# Substitutions in a minibinder against the histidine utilization repressor

The target was the histidine utilization repressor from Alphaproteobacteria.

Target sequence: MAPSTPAPTAQDDPPLYQQVKDYIVSRILAGDWPEGGRVPSENELTREQGVSRMTVNRALRELTGEGWLDRVQGAGTFVAQTKPQSEILSIHNIADEIRARGHDHSAEICLLRREKARAFEAKLLGLKRGDTLFHSIIVHRENGQPIQLEDRYVSPAAAPAYMDQDFTRITPNHYLMQAAPLSEAEHMVMAVLPSDEERRLLEIDAGTPCLLLRRHTWSGKRPVTWARLLHPGDRYRLGGRFSAEDRDRD

Starting binder, the first reference: SRRELIYEIADMVAAVAKELRRQGYPLMEVYRVARKMFGRIRAQGVDKEVVPQAAYVFLKRMRE

A model of the two together, with the target as the first chain:
Amino acid sequence: MAPSTPAPTAQDDPPLYQQVKDYIVSRILAGDWPEGGRVPSENELTREQGVSRMTVNRALRELTGEGWLDRVQGAGTFVAQTKPQSEILSIHNIADEIRARGHDHSAEICLLRREKARAFEAKLLGLKRGDTLFHSIIVHRENGQPIQLEDRYVSPAAAPAYMDQDFTRITPNHYLMQAAPLSEAEHMVMAVLPSDEERRLLEIDAGTPCLLLRRHTWSGKRPVTWARLLHPGDRYRLGGRFSAEDRDRD
Amino acid sequence: SRRELIYEIADMVAAVAKELRRQGYPLMEVYRVARKMFGRIRAQGVDKEVVPQAAYVFLKRMRE
Repeated sequence: MAPSTPAPTAQDDPPLYQQVKDYIVSRILAGDWPEGGRVPSENELTREQGVSRMTVNRALRELTGEGWLDRVQGAGTFVAQTKPQSEILSIHNIADEIRARGHDHSAEICLLRREKARAFEAKLLGLKRGDTLFHSIIVHRENGQPIQLEDRYVSPAAAPAYMDQDFTRITPNHYLMQAAPLSEAEHMVMAVLPSDEERRLLEIDAGTPCLLLRRHTWSGKRPVTWARLLHPGDRYRLGGRFSAEDRDRD
Repeated sequence: SRRELIYEIADMVAAVAKELRRQGYPLMEVYRVARKMFGRIRAQGVDKEVVPQAAYVFLKRMRE
């Protein structure tokens, strides 16, 4: 049975003020109440949640102190705006991870070709629109089962021999580390539903959520690659290594 | 099913969040990552109650 959107209860659950806090935070996390947006008033929350004004006041005060909310005198309570920071998750070479588990890695090359850069790719790779870039799509398999779909764009200037590689024998990440030594990386982690094509390539059912890692890397000041690494939600593996400053150890 | 989707999303986000906490990231930064993860799946047009319910389950997981 699916859990409902929480409303506070008076029973053996956490204290009522914590239940109100969880309700508010869940709405913020879900995007129902965006950054800078107004949170319902104390009176509205009291009425909607069926708890005392003191309970609501405590919840709001604690969330404000925790950095979730901003109180603006005379105007109300608002979702606090967060300062941007890079989230960094370090993902090992997928082939190495599989082999470390004692399993067989294989790679299926779905695409490997030269393409003309569109505005997005050009910006990310330090190219002009219309410049040639390299594009690969690879399915990585563990004992025959798809566990990662790699969709990667590569700068020809950073890795001119990329198109000459046999990616059934060496991974793009391994090759790129040799060709364009890593100096900086940005990662972003997301939960997504896969497209029809991604579902077919990963051999997963409709509605299977996936862990998406986007990786953007540089060698010195030169952009090297932009990649989407998609993992089925029922088959992903998270190591104990997520690090922003581990550039020298990848 | 919808229930399965809610739990799968929540567990995935919690796994990422717990690993970041283990690495010493401040709690509000961990929640910022979680919000972005939820926002991407919300943008794909799932039923409107899926993401709030997944976020609630996620919060329960973070206290476990």

All structures and binding effects described here were predicted by computation, not measured.

## R to M at position 35, V to A at position 57

Binder R35, in helix 2, touched target L29 and formed a salt bridge with E35; binder V57 had no steady contact. Together, the substitutions probably made no difference to predicted binding. M35 lay against target I28, L29 and E35, so added packing may have offset the lost bridge.

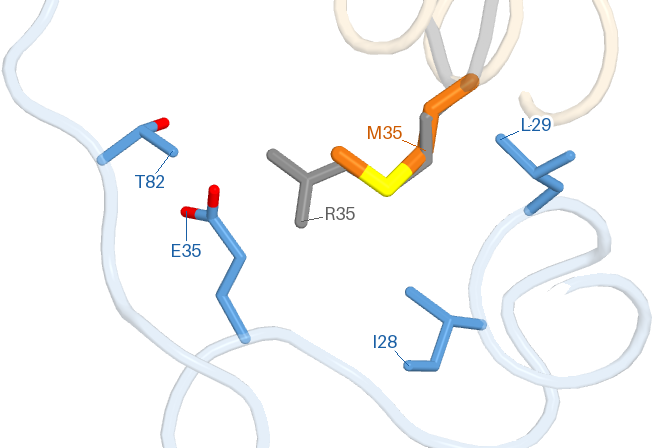
R to M at position 35 (old side chain gray, new orange), with target I28, L29, E35 and T82 in blue. Here and below, any dashes link polar atoms that lie close in one sampled model; a bond that most other predictions lack is treated as absent in the text.

## E to L at position 49

Binder E49, in helix 3, made no lasting target contact. Applied to the reference, leucine was predicted to be binding-neutral. It found no partner either, which likely explains the indifference.

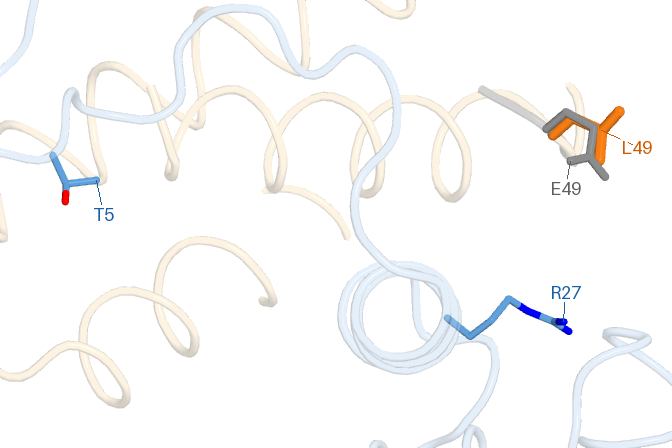
E to L at position 49, with target T5 and R27.

## R to M at position 3, R to E at position 42

Binder R3 lacked a steady partner; R42, in helix 2, hydrogen-bonded to the target's A30 backbone and paired with D32. The variant's predicted affinity came out even with the reference. E42 faced the like charge of target D32, and the binder shifted, losing helix 1 packing against target P209. These contacts did not explain the tie.

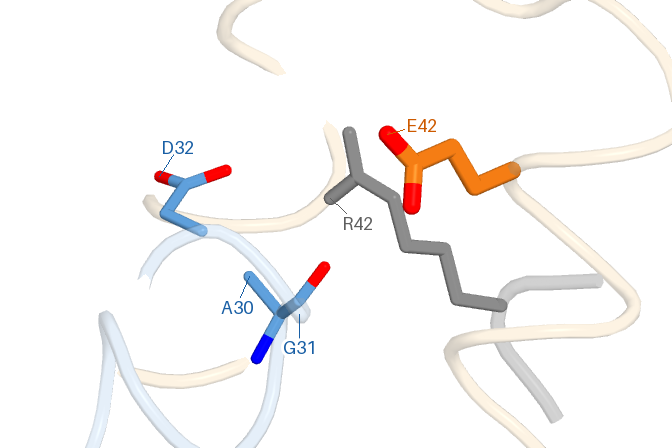
R to E at position 42, with target A30, G31 and D32.

## Y to D at position 7, P to G at position 52

Binder Y7 had no regular contact, while P52, in helix 3, rested on target A30. This variant was expected to bind about as tightly as the reference. G52 only grazed the target, but binder Y56 reached target T5, perhaps compensating.

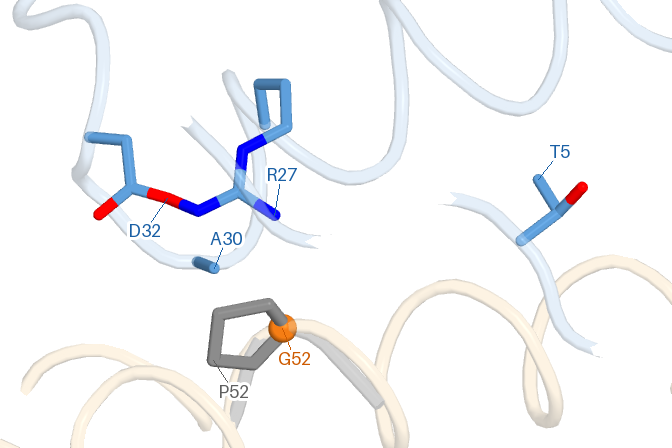
P to G at position 52, with target T5, R27, A30 and D32.

## R to L at position 42

Leucine replaced the binder arginine that engaged target A30 and D32. What it produced was weaker predicted binding. L42 could not be placed reliably, but a hydrocarbon side chain can supply neither the hydrogen bond nor the salt bridge, a plausible cause.

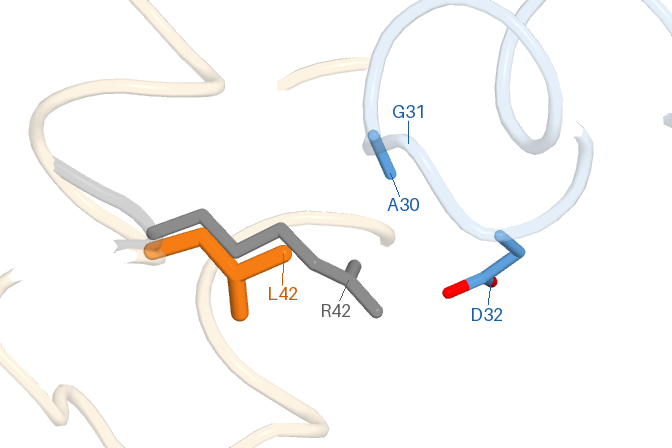
R to L at position 42, with target A30, G31 and D32.

## E to R at position 8

Binder E8, in helix 1, leaned on target P209. Arginine was predicted to improve binding, and this variant became the reference. R8 hydrogen-bonded to target T208 and the G207 backbone and formed a salt bridge with D234. A long, positive hydrogen-bond donor apparently suited these oxygen atoms better than an acid did.

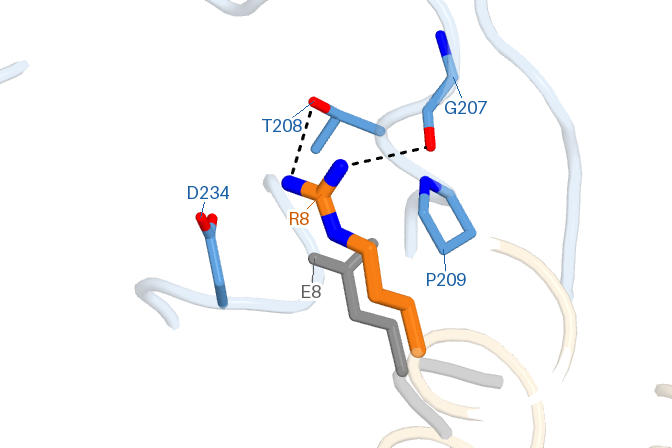
E to R at position 8, with target G207, T208, P209 and D234.

## Q to S at position 23, D to E at position 47, P to E at position 52

Binder Q23 brushed target I88, the binder's loop residue D47 had no steady partner, and P52 touched target A30. Applied to the reference, the substitutions favored predicted binding and were kept. S23 and E47 made no stable contacts, whereas E52 formed a salt bridge with target R27. That pairing may have outweighed repulsion from target D32, though it was not isolated.

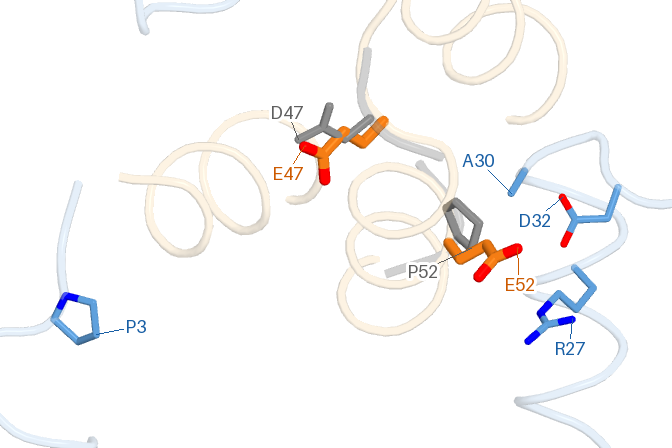
P to E at position 52 and D to E at position 47, with target P3, R27, A30 and D32.

## I to E at position 41, F to I at position 58

Binder I41, in helix 2, packed against target A191, V192 and L193, with a backbone hydrogen bond to A191. Binder F58, in helix 3, touched target L29. The computed call: far worse. Neither replacement held a contact, the binder moved, and helix 1 lost contacts with target G207 and P209. Charge on a nonpolar patch, loss of the aromatic ring, or both could have been responsible.

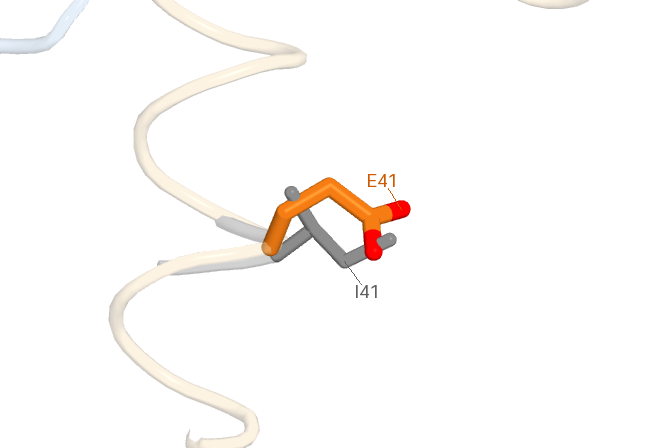
I to E at position 41, with the old binder overlaid on the new pose and no target residue near enough to draw.

## M to L at position 12, R to Q at position 32

Binder M12, in helix 1, contacted target A191, P209, C210, L211 and G233; binder R32, in helix 2, hydrogen-bonded to target T82. The variant's predicted affinity came out ahead, making it the reference. L12 retained target P209 through L211, Q32 lay against target T82, and binder I41 lost its backbone hydrogen bond. The contacts offered no clear reason for the gain.

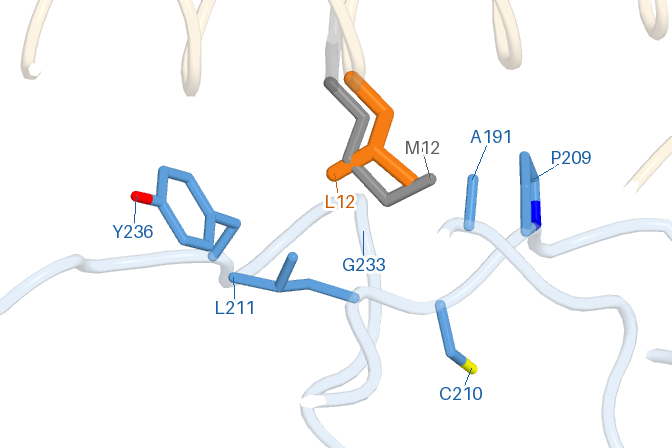
M to L at position 12, with target residues including P209, C210 and L211.

## E to Q at position 29, K to R at position 36

Binder E29 and K36, both in helix 2, only skimmed the target loop spanning Q85 to E87. This variant was predicted to bind more tightly than the reference, which it replaced. Q29 hydrogen-bonded to the target's S86 backbone. R36 paired with target E87, packed against M188 and M190, and bonded to the V189 backbone; arginine's broad tip likely helped it engage several partners. Binder V16 and E19 also gained contacts along target L238 to G240.

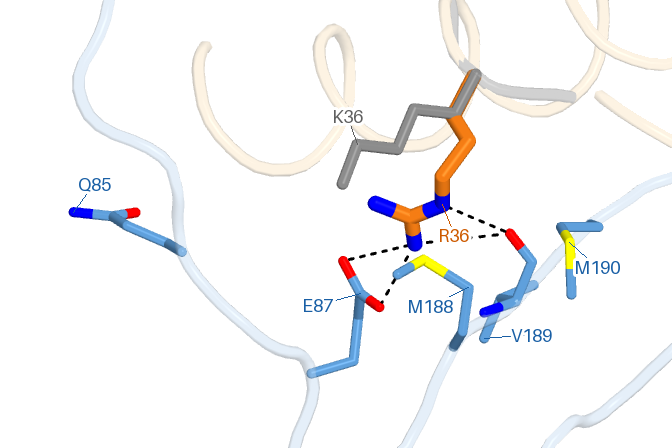
K to R at position 36, with target Q85, E87 and M188 to M190.

## R to L at position 40, L to F at position 59

Binder R40, in helix 2, touched target M190 near the positive R214 and R228. Binder L59, in helix 3, nestled among target D22, V25, S26 and L29. What the pair produced was much weaker predicted binding. L40 met target A191 and V192, while F59 lost target S26 and L29. The ring may have fitted poorly, but either substitution could have been at fault.

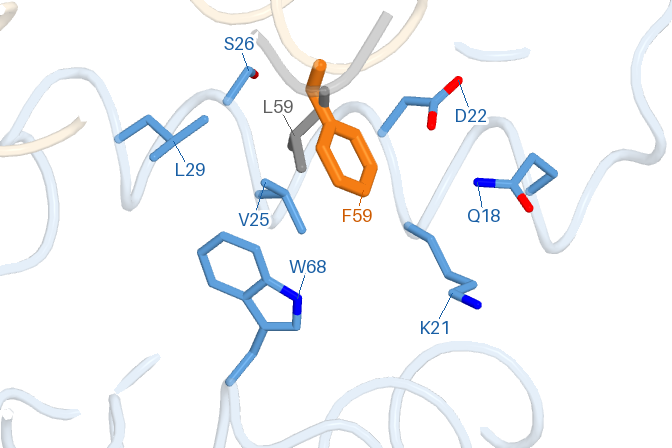
L to F at position 59, with target residues including D22, V25, S26 and L29.

## Y to F at position 25, M to L at position 37, Q to Y at position 44

The binder's loop residue Y25 hydrogen-bonded to the target backbone at I88 and S243. In helix 2, M37 covered target V189 to A191, and Q44 bonded to the target's L193 backbone. These substitutions were predicted to impair binding severely. The binder shifted, F25 merely packed against target I88, and L37 and Y44 lacked steady contacts. Removing the hydroxyl and amide plausibly contributed, as might changing the side chain's shape at position 37.

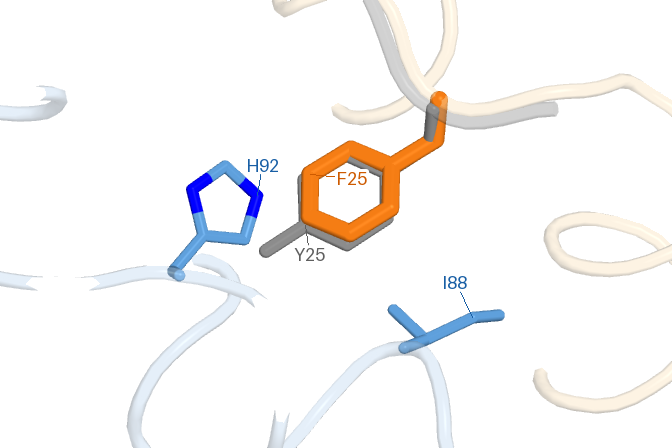
Y to F at position 25, with target I88 and H92 and the old binder overlaid on the new pose.

## R to Y at position 40

Binder R40 sat on target M190, near two target arginines. Applied to the reference, tyrosine was predicted to be binding-neutral and was not kept. Y40 retained M190 without the like charge, but binder R36 lost its own M190 contact, possibly cancelling any benefit.

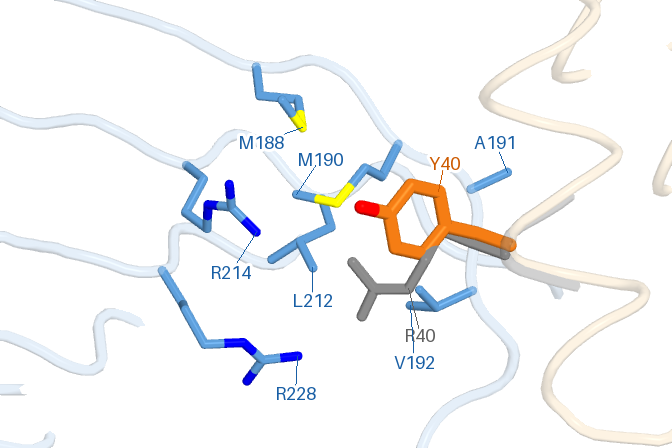
R to Y at position 40, with target residues including M190, R214 and R228.

## R to E at position 42

Binder R42 still engaged target A30 and D32, and this time glutamate came alone. The computed call: far worse. E42 hardly reached target A30, although binder K48 picked up target D32. Reversing the charge beside an acid likely hurt. The earlier tie had involved another reference, a second substitution and a shifted pose, so the cost apparently depended on context.

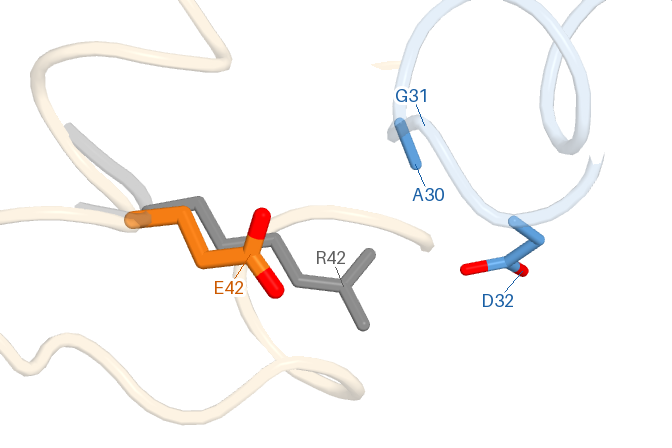
R to E at position 42, with target A30, G31 and D32.

## Q to N at position 44, F to L at position 58

Binder Q44 contacted target V192 and L193, and binder F58 touched target L29. The variant's predicted affinity came out behind the reference. N44 preserved both packing and hydrogen bond, whereas L58 scarcely reached L29. This suggested, without isolating it, a need for the larger ring.

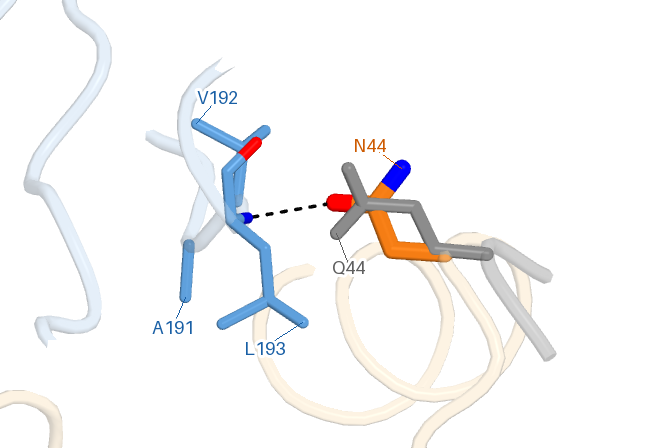
Q to N at position 44, with target A191, V192 and L193.

## Q to K at position 44, E to A at position 52, Q to E at position 53

Binder Q44 bonded to the target's L193 backbone, E52 paired with target R27, and Q53 had no steady partner. This variant was expected to bind far less tightly than the reference. K44 and A52 made only glancing contacts, while E53 touched target S4. Losing both the hydrogen bond and the salt bridge was a likely cause.

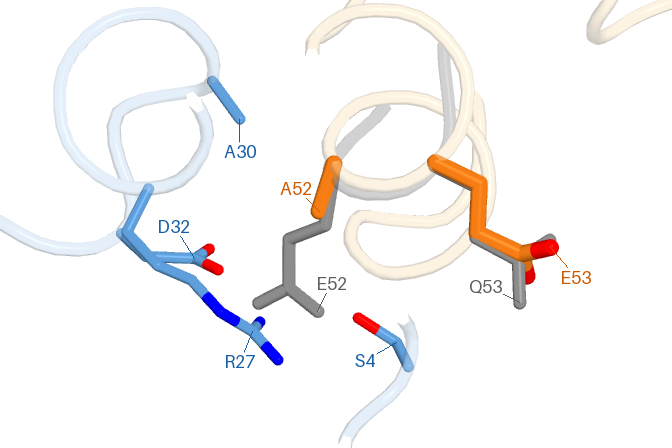
E to A at position 52 and Q to E at position 53, with target S4, R27, A30 and D32.

## The final design and what the target favored

The best design carried R8, L12, S23, Q29, Q32, R36, E47 and E52, and was predicted to bind far better than the start, with a confidently modelled interface.

Final sequence: SRRELIYRIADLVAAVAKELRRSGYPLMQVYQVARRMFGRIRAQGVEKEVVEQAAYVFLKRMRE

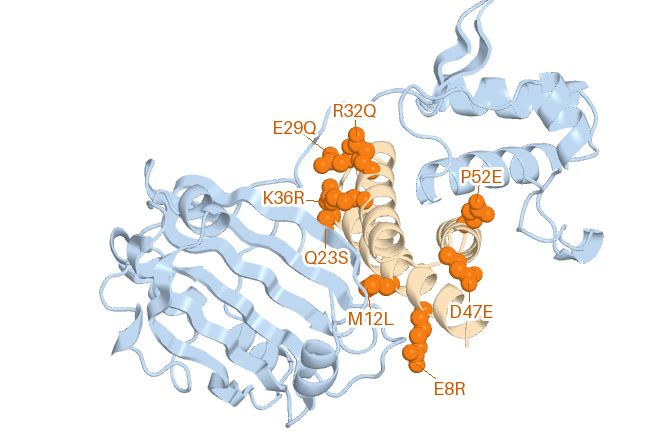
The final complex, with the target pale blue, the binder pale orange and substituted side chains as orange spheres.

The predictions favored nonpolar packing from all three binder helices: I9, L12 and V16 around target P209 to L211; M37 and I41 along target V189 to L193; and F58 and L59 against target L29.

Around that packing, they favored polar side chains with specific partners. Single substitutions supported arginine at position 8, by the target's G207 loop, and at 42, by target D32. Grouped substitutions supported binder R36 opposite target E87, binder E52 opposite target R27, and donors to the target backbone at positions 25, 29 and 44. Position 49 tolerated leucine, and position 40 tyrosine.

The predictions generally disfavored replacing binder R42. They also disfavored combinations that put charge at position 41, shrank 58, enlarged 59, or removed the polar contacts at 25, 44 and 52.